# Editing a nanobody against a bacterial DUF3892 domain-containing protein

Target, a DUF3892 domain-containing protein: MADVQVTCINKPHRDSKHESITHLGGTTWRWPRQDVVDSINAKTNTFYTLVDGKRANVGVVDGPNGQYLRTYADGVWNDNLLALPECSA

Starting nanobody, numbered sequentially: EVQLQESGGGLVQAGGSLRLSCAASGRTSSIIIVGWFRQAPGKEREFVAEISWKTGSTYYADSVKGRFTISRDNAKNTVYLQMNSLKPEDTAVYYCAAEVRRPGEYDYWGQGTQVTVSS

All structures and binding effects below came from computation rather than measurement.

## Trial 1: Arg101 and Gly104

The nanobody with asparagine in place of Arg101 and alanine in place of Gly104 underperformed the parent sequence in predicted binding. In CDR3, Arg101 had made a backbone hydrogen bond to target Asn45, while Gly104 had grazed target Thr28 and Trp29. The variant could not be placed reliably, and neither edit could be blamed alone.

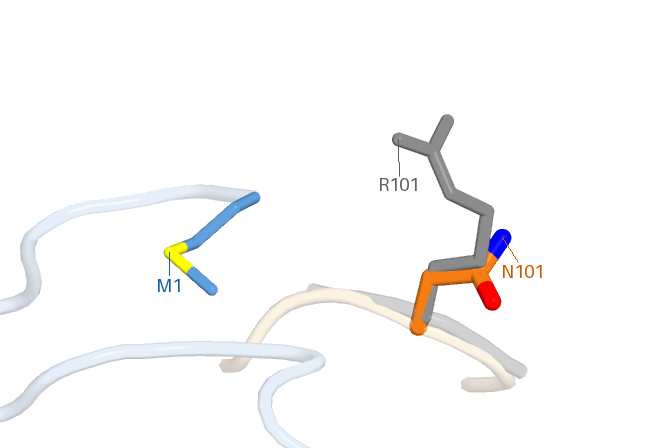
Asparagine (orange) in place of Arg101 (gray), with target Met1 (blue). In every panel, a dashed line is a polar contact in that particular model; the text follows the consensus of the predictions, so the two can differ.

## Trial 2: Gly104

Leucine in place of Gly104 seemed to leave predicted affinity lower. No dependable binding arrangement emerged. Glycine's small size or backbone freedom may have suited the loop where it passed target Thr28 and Trp29.

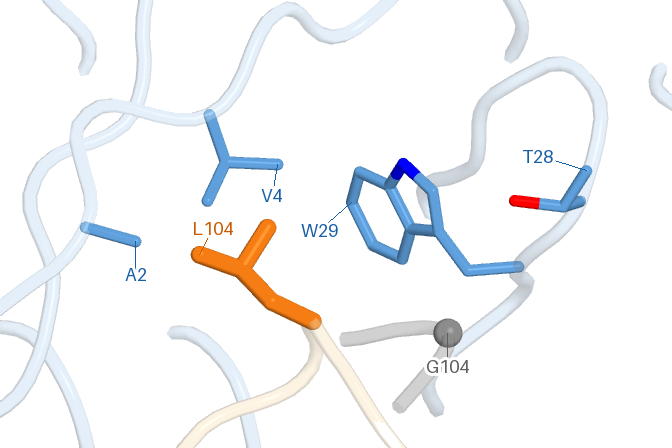
Leucine in place of Gly104, overlaid on the parent's pose, with target Thr28 and Trp29.

## Trial 3: Arg102

With proline in place of Arg102, the modelled interface was plausibly less stable. Arginine had rested against target Ala2, whereas the variant's placement was uncertain. Proline restricts the backbone and removes its amide hydrogen, which may have disturbed CDR3.

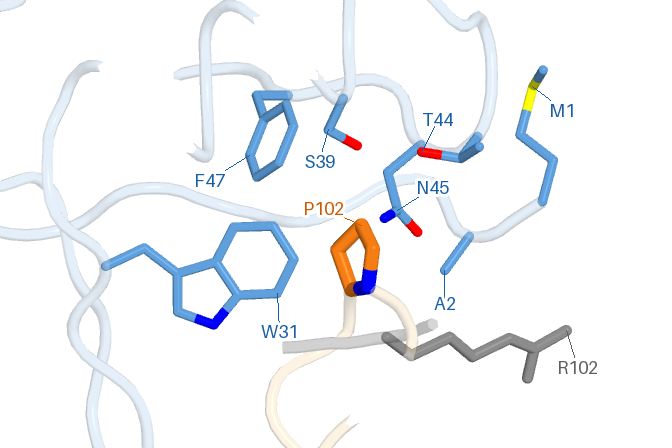
Proline in place of Arg102, overlaid on the parent's pose, with target Ala2, Trp31 and Asn45.

## Trial 4: Glu99

Carrying glutamine in place of Glu99, the nanobody far outperformed the parent sequence in predicted binding. Both versions of this CDR3 residue hydrogen-bonded to target Trp31. The neutral amide probably kept that bond without the cost of stripping water from a charged group. The edit was kept.

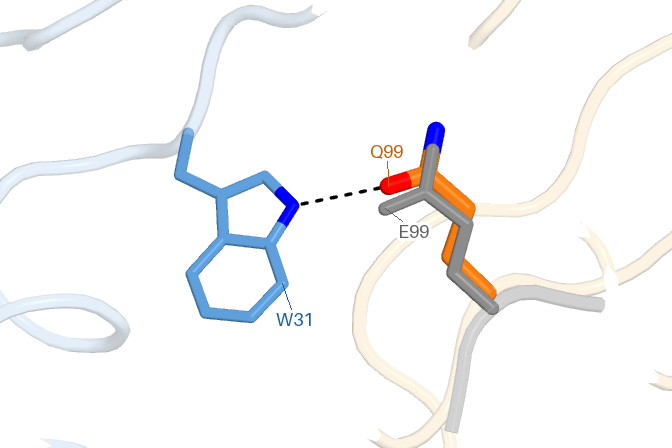
Glutamine in place of Glu99, with target Trp31.

## Trial 5: Arg102

Threonine in place of Arg102 appeared to raise computed affinity. Arginine's packing against target Ala2 gave way to glancing contacts with target Ala2, Trp31 and Asn45. Those hardly explained the gain, though a short, beta-branched side chain may have steadied the loop. Threonine joined the parent sequence.

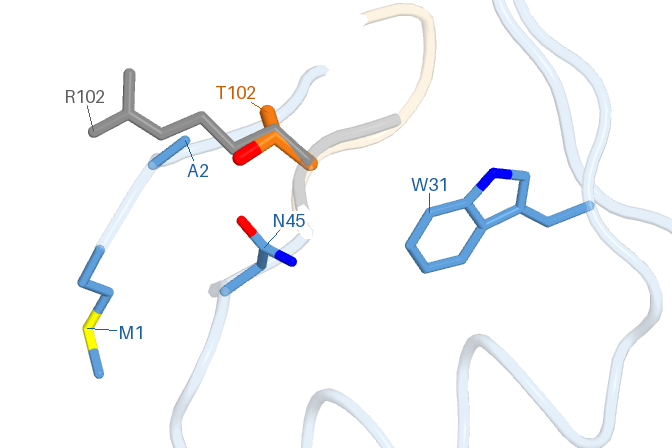
Threonine in place of Arg102, with target Ala2, Trp31 and Asn45.

## Trial 6: Thr55

With arginine in place of Thr55, the predicted interface was about as stable as before. This CDR2 position still lay against target Pro32 and now reached target Gln34, but binder Lys54 lost its salt bridges to target Asp35 and Asp38. Gain and loss may have cancelled, and Thr55 stayed.

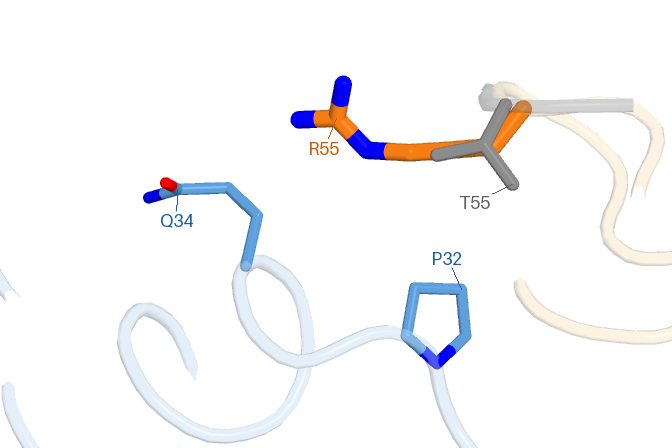
Arginine in place of Thr55, with target Pro32 and Gln34.

## Trial 7: Ile33

The variant with phenylalanine in place of Ile33 fell far short of the parent sequence in predicted binding. The CDR1 isoleucine had packed against target Trp31, and the variant had no trustworthy pose. Although also hydrophobic, the rigid ring was probably too bulky.

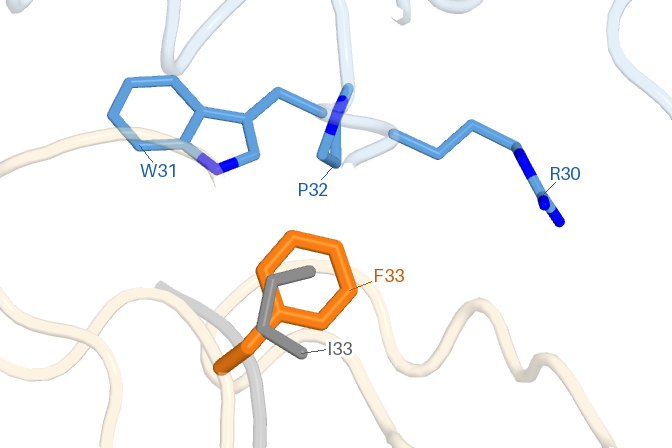
Phenylalanine in place of Ile33, with target Arg30, Trp31 and Pro32.

## Trial 8: Ser52

Tryptophan in place of Ser52 left expected affinity far lower. The small CDR2 serine had sat against target Pro32, where an indole ring likely had no room. The resulting complex was too uncertain to assign new contacts.

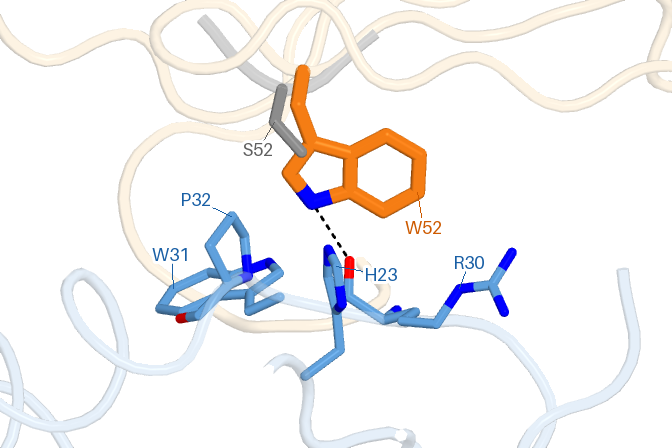
Tryptophan in place of Ser52, with target His23, Arg30, Trp31 and Pro32.

## Trial 9: Ile33

With serine in place of Ile33, the modelled interface looked far less stable. Packing against target Trp31 vanished, with no lasting contact replacing it. Binder Gln99 also lost its hydrogen bond to that tryptophan, and binder Tyr59 its contact with target Ala89. Together with the phenylalanine result, this suggested a need for a medium-sized aliphatic side chain.

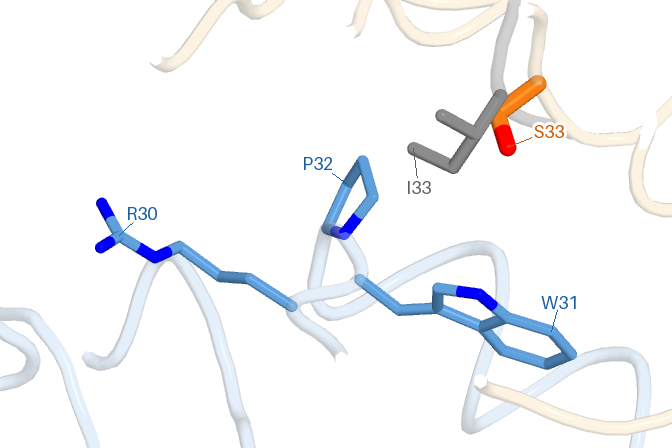
Serine in place of Ile33, with target Arg30, Trp31 and Pro32.

## Trial 10: Pro103

The nanobody carrying arginine in place of Pro103 trailed the parent sequence badly in predicted binding. This CDR3 proline had nestled among target Val4, Trp29, Trp31 and Phe47. The variant found no convincing placement, presumably because a long, charged side chain suited that hydrophobic pocket poorly.

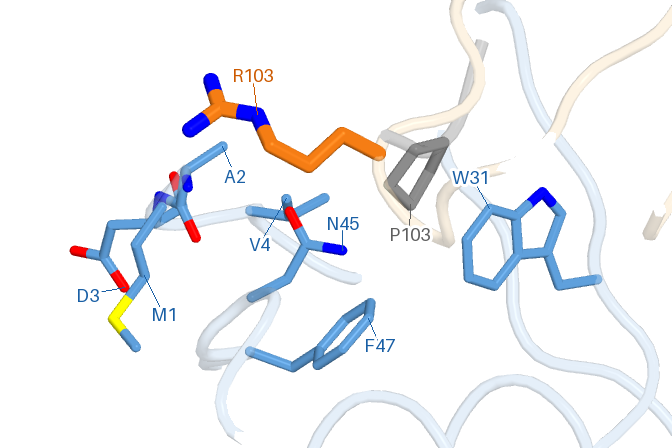
Arginine in place of Pro103, overlaid on the parent's pose, with target Val4, Trp31 and Phe47.

## Trial 11: Pro103

Leucine in place of Pro103 seemed to leave computed affinity far lower. Proline's pocket contacts again gave way to an unresolved binding mode. Hydrophobicity alone was apparently insufficient, so the compact ring or its hold on the backbone probably mattered.

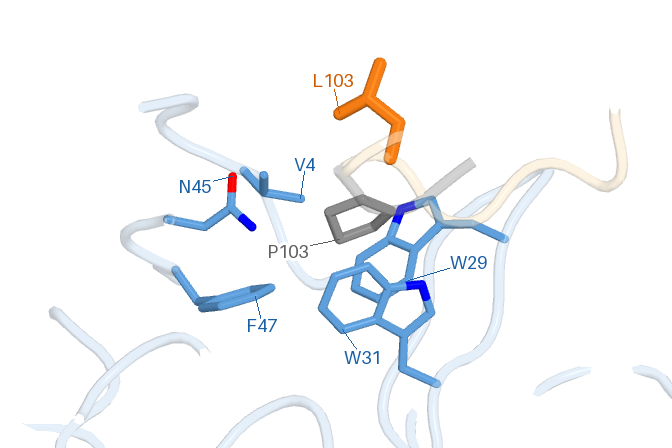
Leucine in place of Pro103, with target Val4, Trp29, Trp31 and Phe47.

## Trial 12: Lys54 and Thr102

With serine in place of Lys54 and arginine in place of Thr102, the predicted interface was plausibly less stable. Lysine's salt bridges to target Asp35 and Asp38 became a hydrogen bond to Asp35, while arginine again leaned on target Ala2. Since this reversed the gain of trial 5, the lost salt bridges were not necessarily responsible.

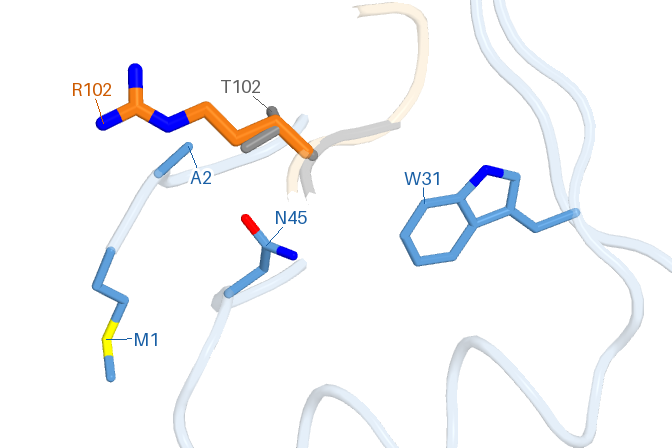
Arginine in place of Thr102, with target Ala2, Trp31 and Asn45.

## Trial 13: Thr102

The variant with isoleucine in place of Thr102 roughly matched the parent sequence in predicted binding. Isoleucine settled against target Ala2, which threonine had only brushed. Their shared beta-branched shape may have counted for more than polarity or contact. Thr102 was retained.

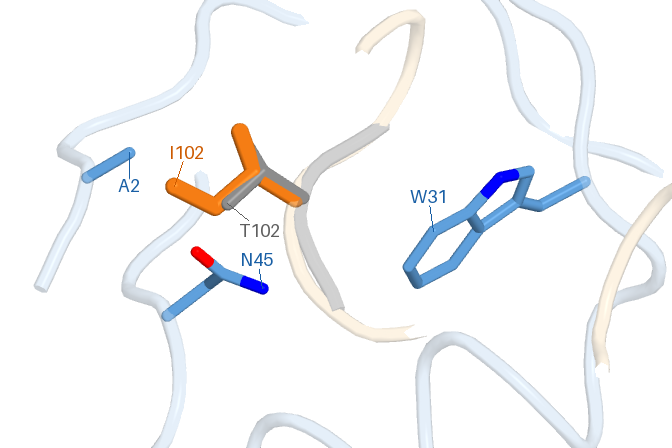
Isoleucine in place of Thr102, with target Ala2, Trp31 and Asn45.

## Trial 14: Ser52 and Tyr59

Alanine in place of Ser52 and arginine in place of Tyr59 appeared to leave predicted affinity higher. Alanine kept the contact with target Pro32, a reasonable partner for a methyl group. Tyrosine had touched target Arg30 and Ala89; arginine kept only the Arg30 contact, bringing like charges together. Binder Lys54 also lost its salt bridge to target Asp38. These contacts did not readily explain the gain, and neither edit was tested alone. Both were carried forward.

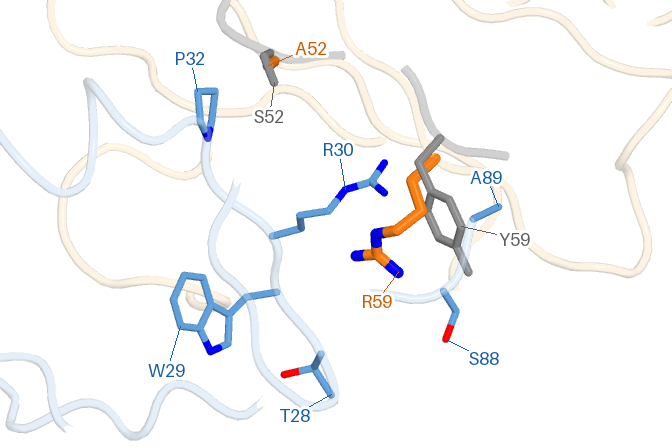
Alanine in place of Ser52 and arginine in place of Tyr59, with target Arg30, Pro32 and Ala89.

## Trial 15: Lys54 and Arg59

With glutamine in place of Lys54 and aspartate in place of Arg59, the modelled interface looked much less stable. Glutamine made no persistent contact where lysine had paired with target Asp35. The new aspartate, despite its complementary charge, lay against target Ala89 instead of target Arg30. Either loss could have contributed, although trial 6 had tolerated losing the lysine's salt bridges.

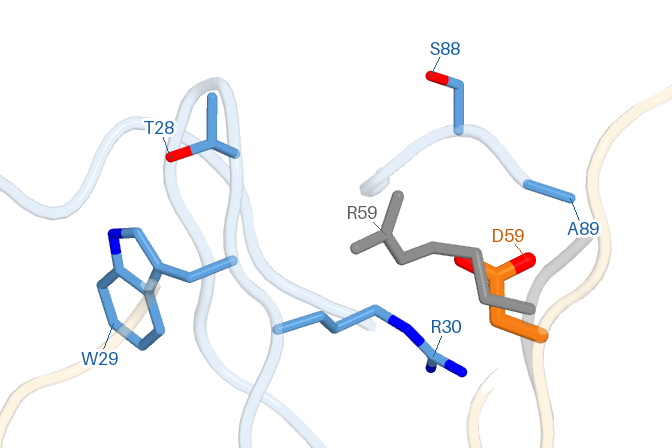
Aspartate in place of Arg59, with target Arg30 and Ala89.

## Trial 16: Ser57 and Gly104

Carrying isoleucine in place of Ser57 and leucine in place of Gly104, the nanobody greatly underperformed the parent sequence in predicted binding. Isoleucine traded a hydrogen bond to target His23 for packing, and leucine pressed against target Trp29, which glycine had merely skimmed. Binder Arg59 shifted from target Arg30 to target Thr28, and binder Thr102 gained a hydrogen bond to target Asn45. Leucine had already hurt in trial 2, making it a likely contributor, but isoleucine's share remained unknown.

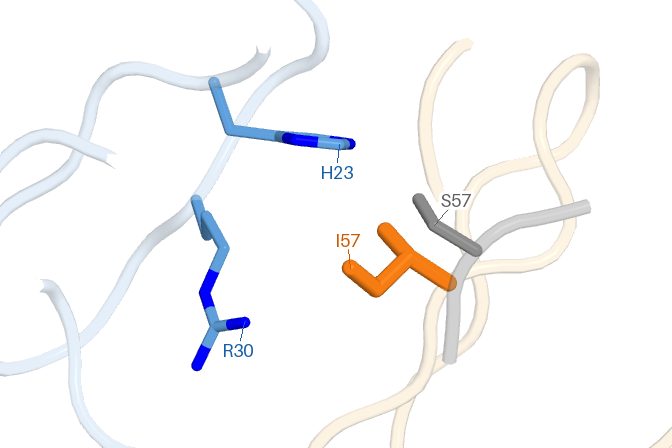
Isoleucine in place of Ser57, with target His23 and Arg30.

## What this target wants from a binder

The best design carried Ala52, Arg59, Gln99 and Thr102, and was predicted to bind far better than the starting nanobody.

Final sequence: EVQLQESGGGLVQAGGSLRLSCAASGRTSSIIIVGWFRQAPGKEREFVAEIAWKTGSTRYADSVKGRFTISRDNAKNTVYLQMNSLKPEDTAVYYCAAQVRTPGEYDYWGQGTQVTVSS

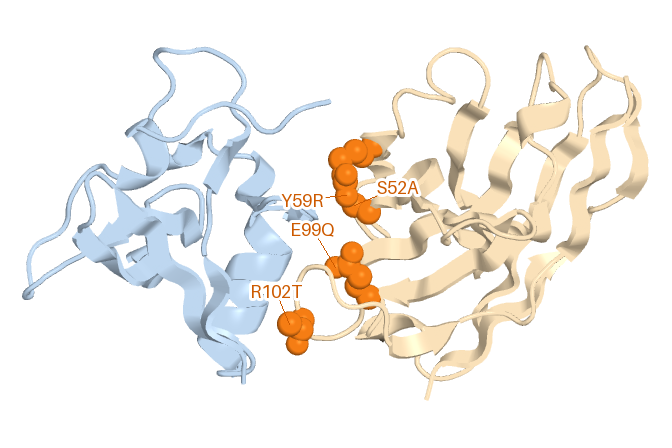
The final complex, with the target pale blue, the binder pale orange and side chains differing from the start as orange spheres.

The predictions favored an interface built around target Trp31, with the binder supplying a compact Pro103 for the hydrophobic pocket, an aliphatic Ile33 against the ring and a neutral Gln99 for hydrogen bonding. Nearby in CDR3, they preferred a beta-branched residue at 102 and glycine at 104, while Arg101 bonded through its backbone to target Asn45.

In CDR2, they favored a small residue at 52 against target Pro32. Binder Lys54, Ser57 and Arg59 met target Asp35, His23 and Arg30 respectively, though none of these positions was edited alone.

The predictions argued against bulk at binder positions 52 and 104, an aromatic or small polar residue at 33, negative charge at 99, proline at 102 and replacing Pro103. Overall, they seemed to reward side-chain fit more than added contact or simple charge matching.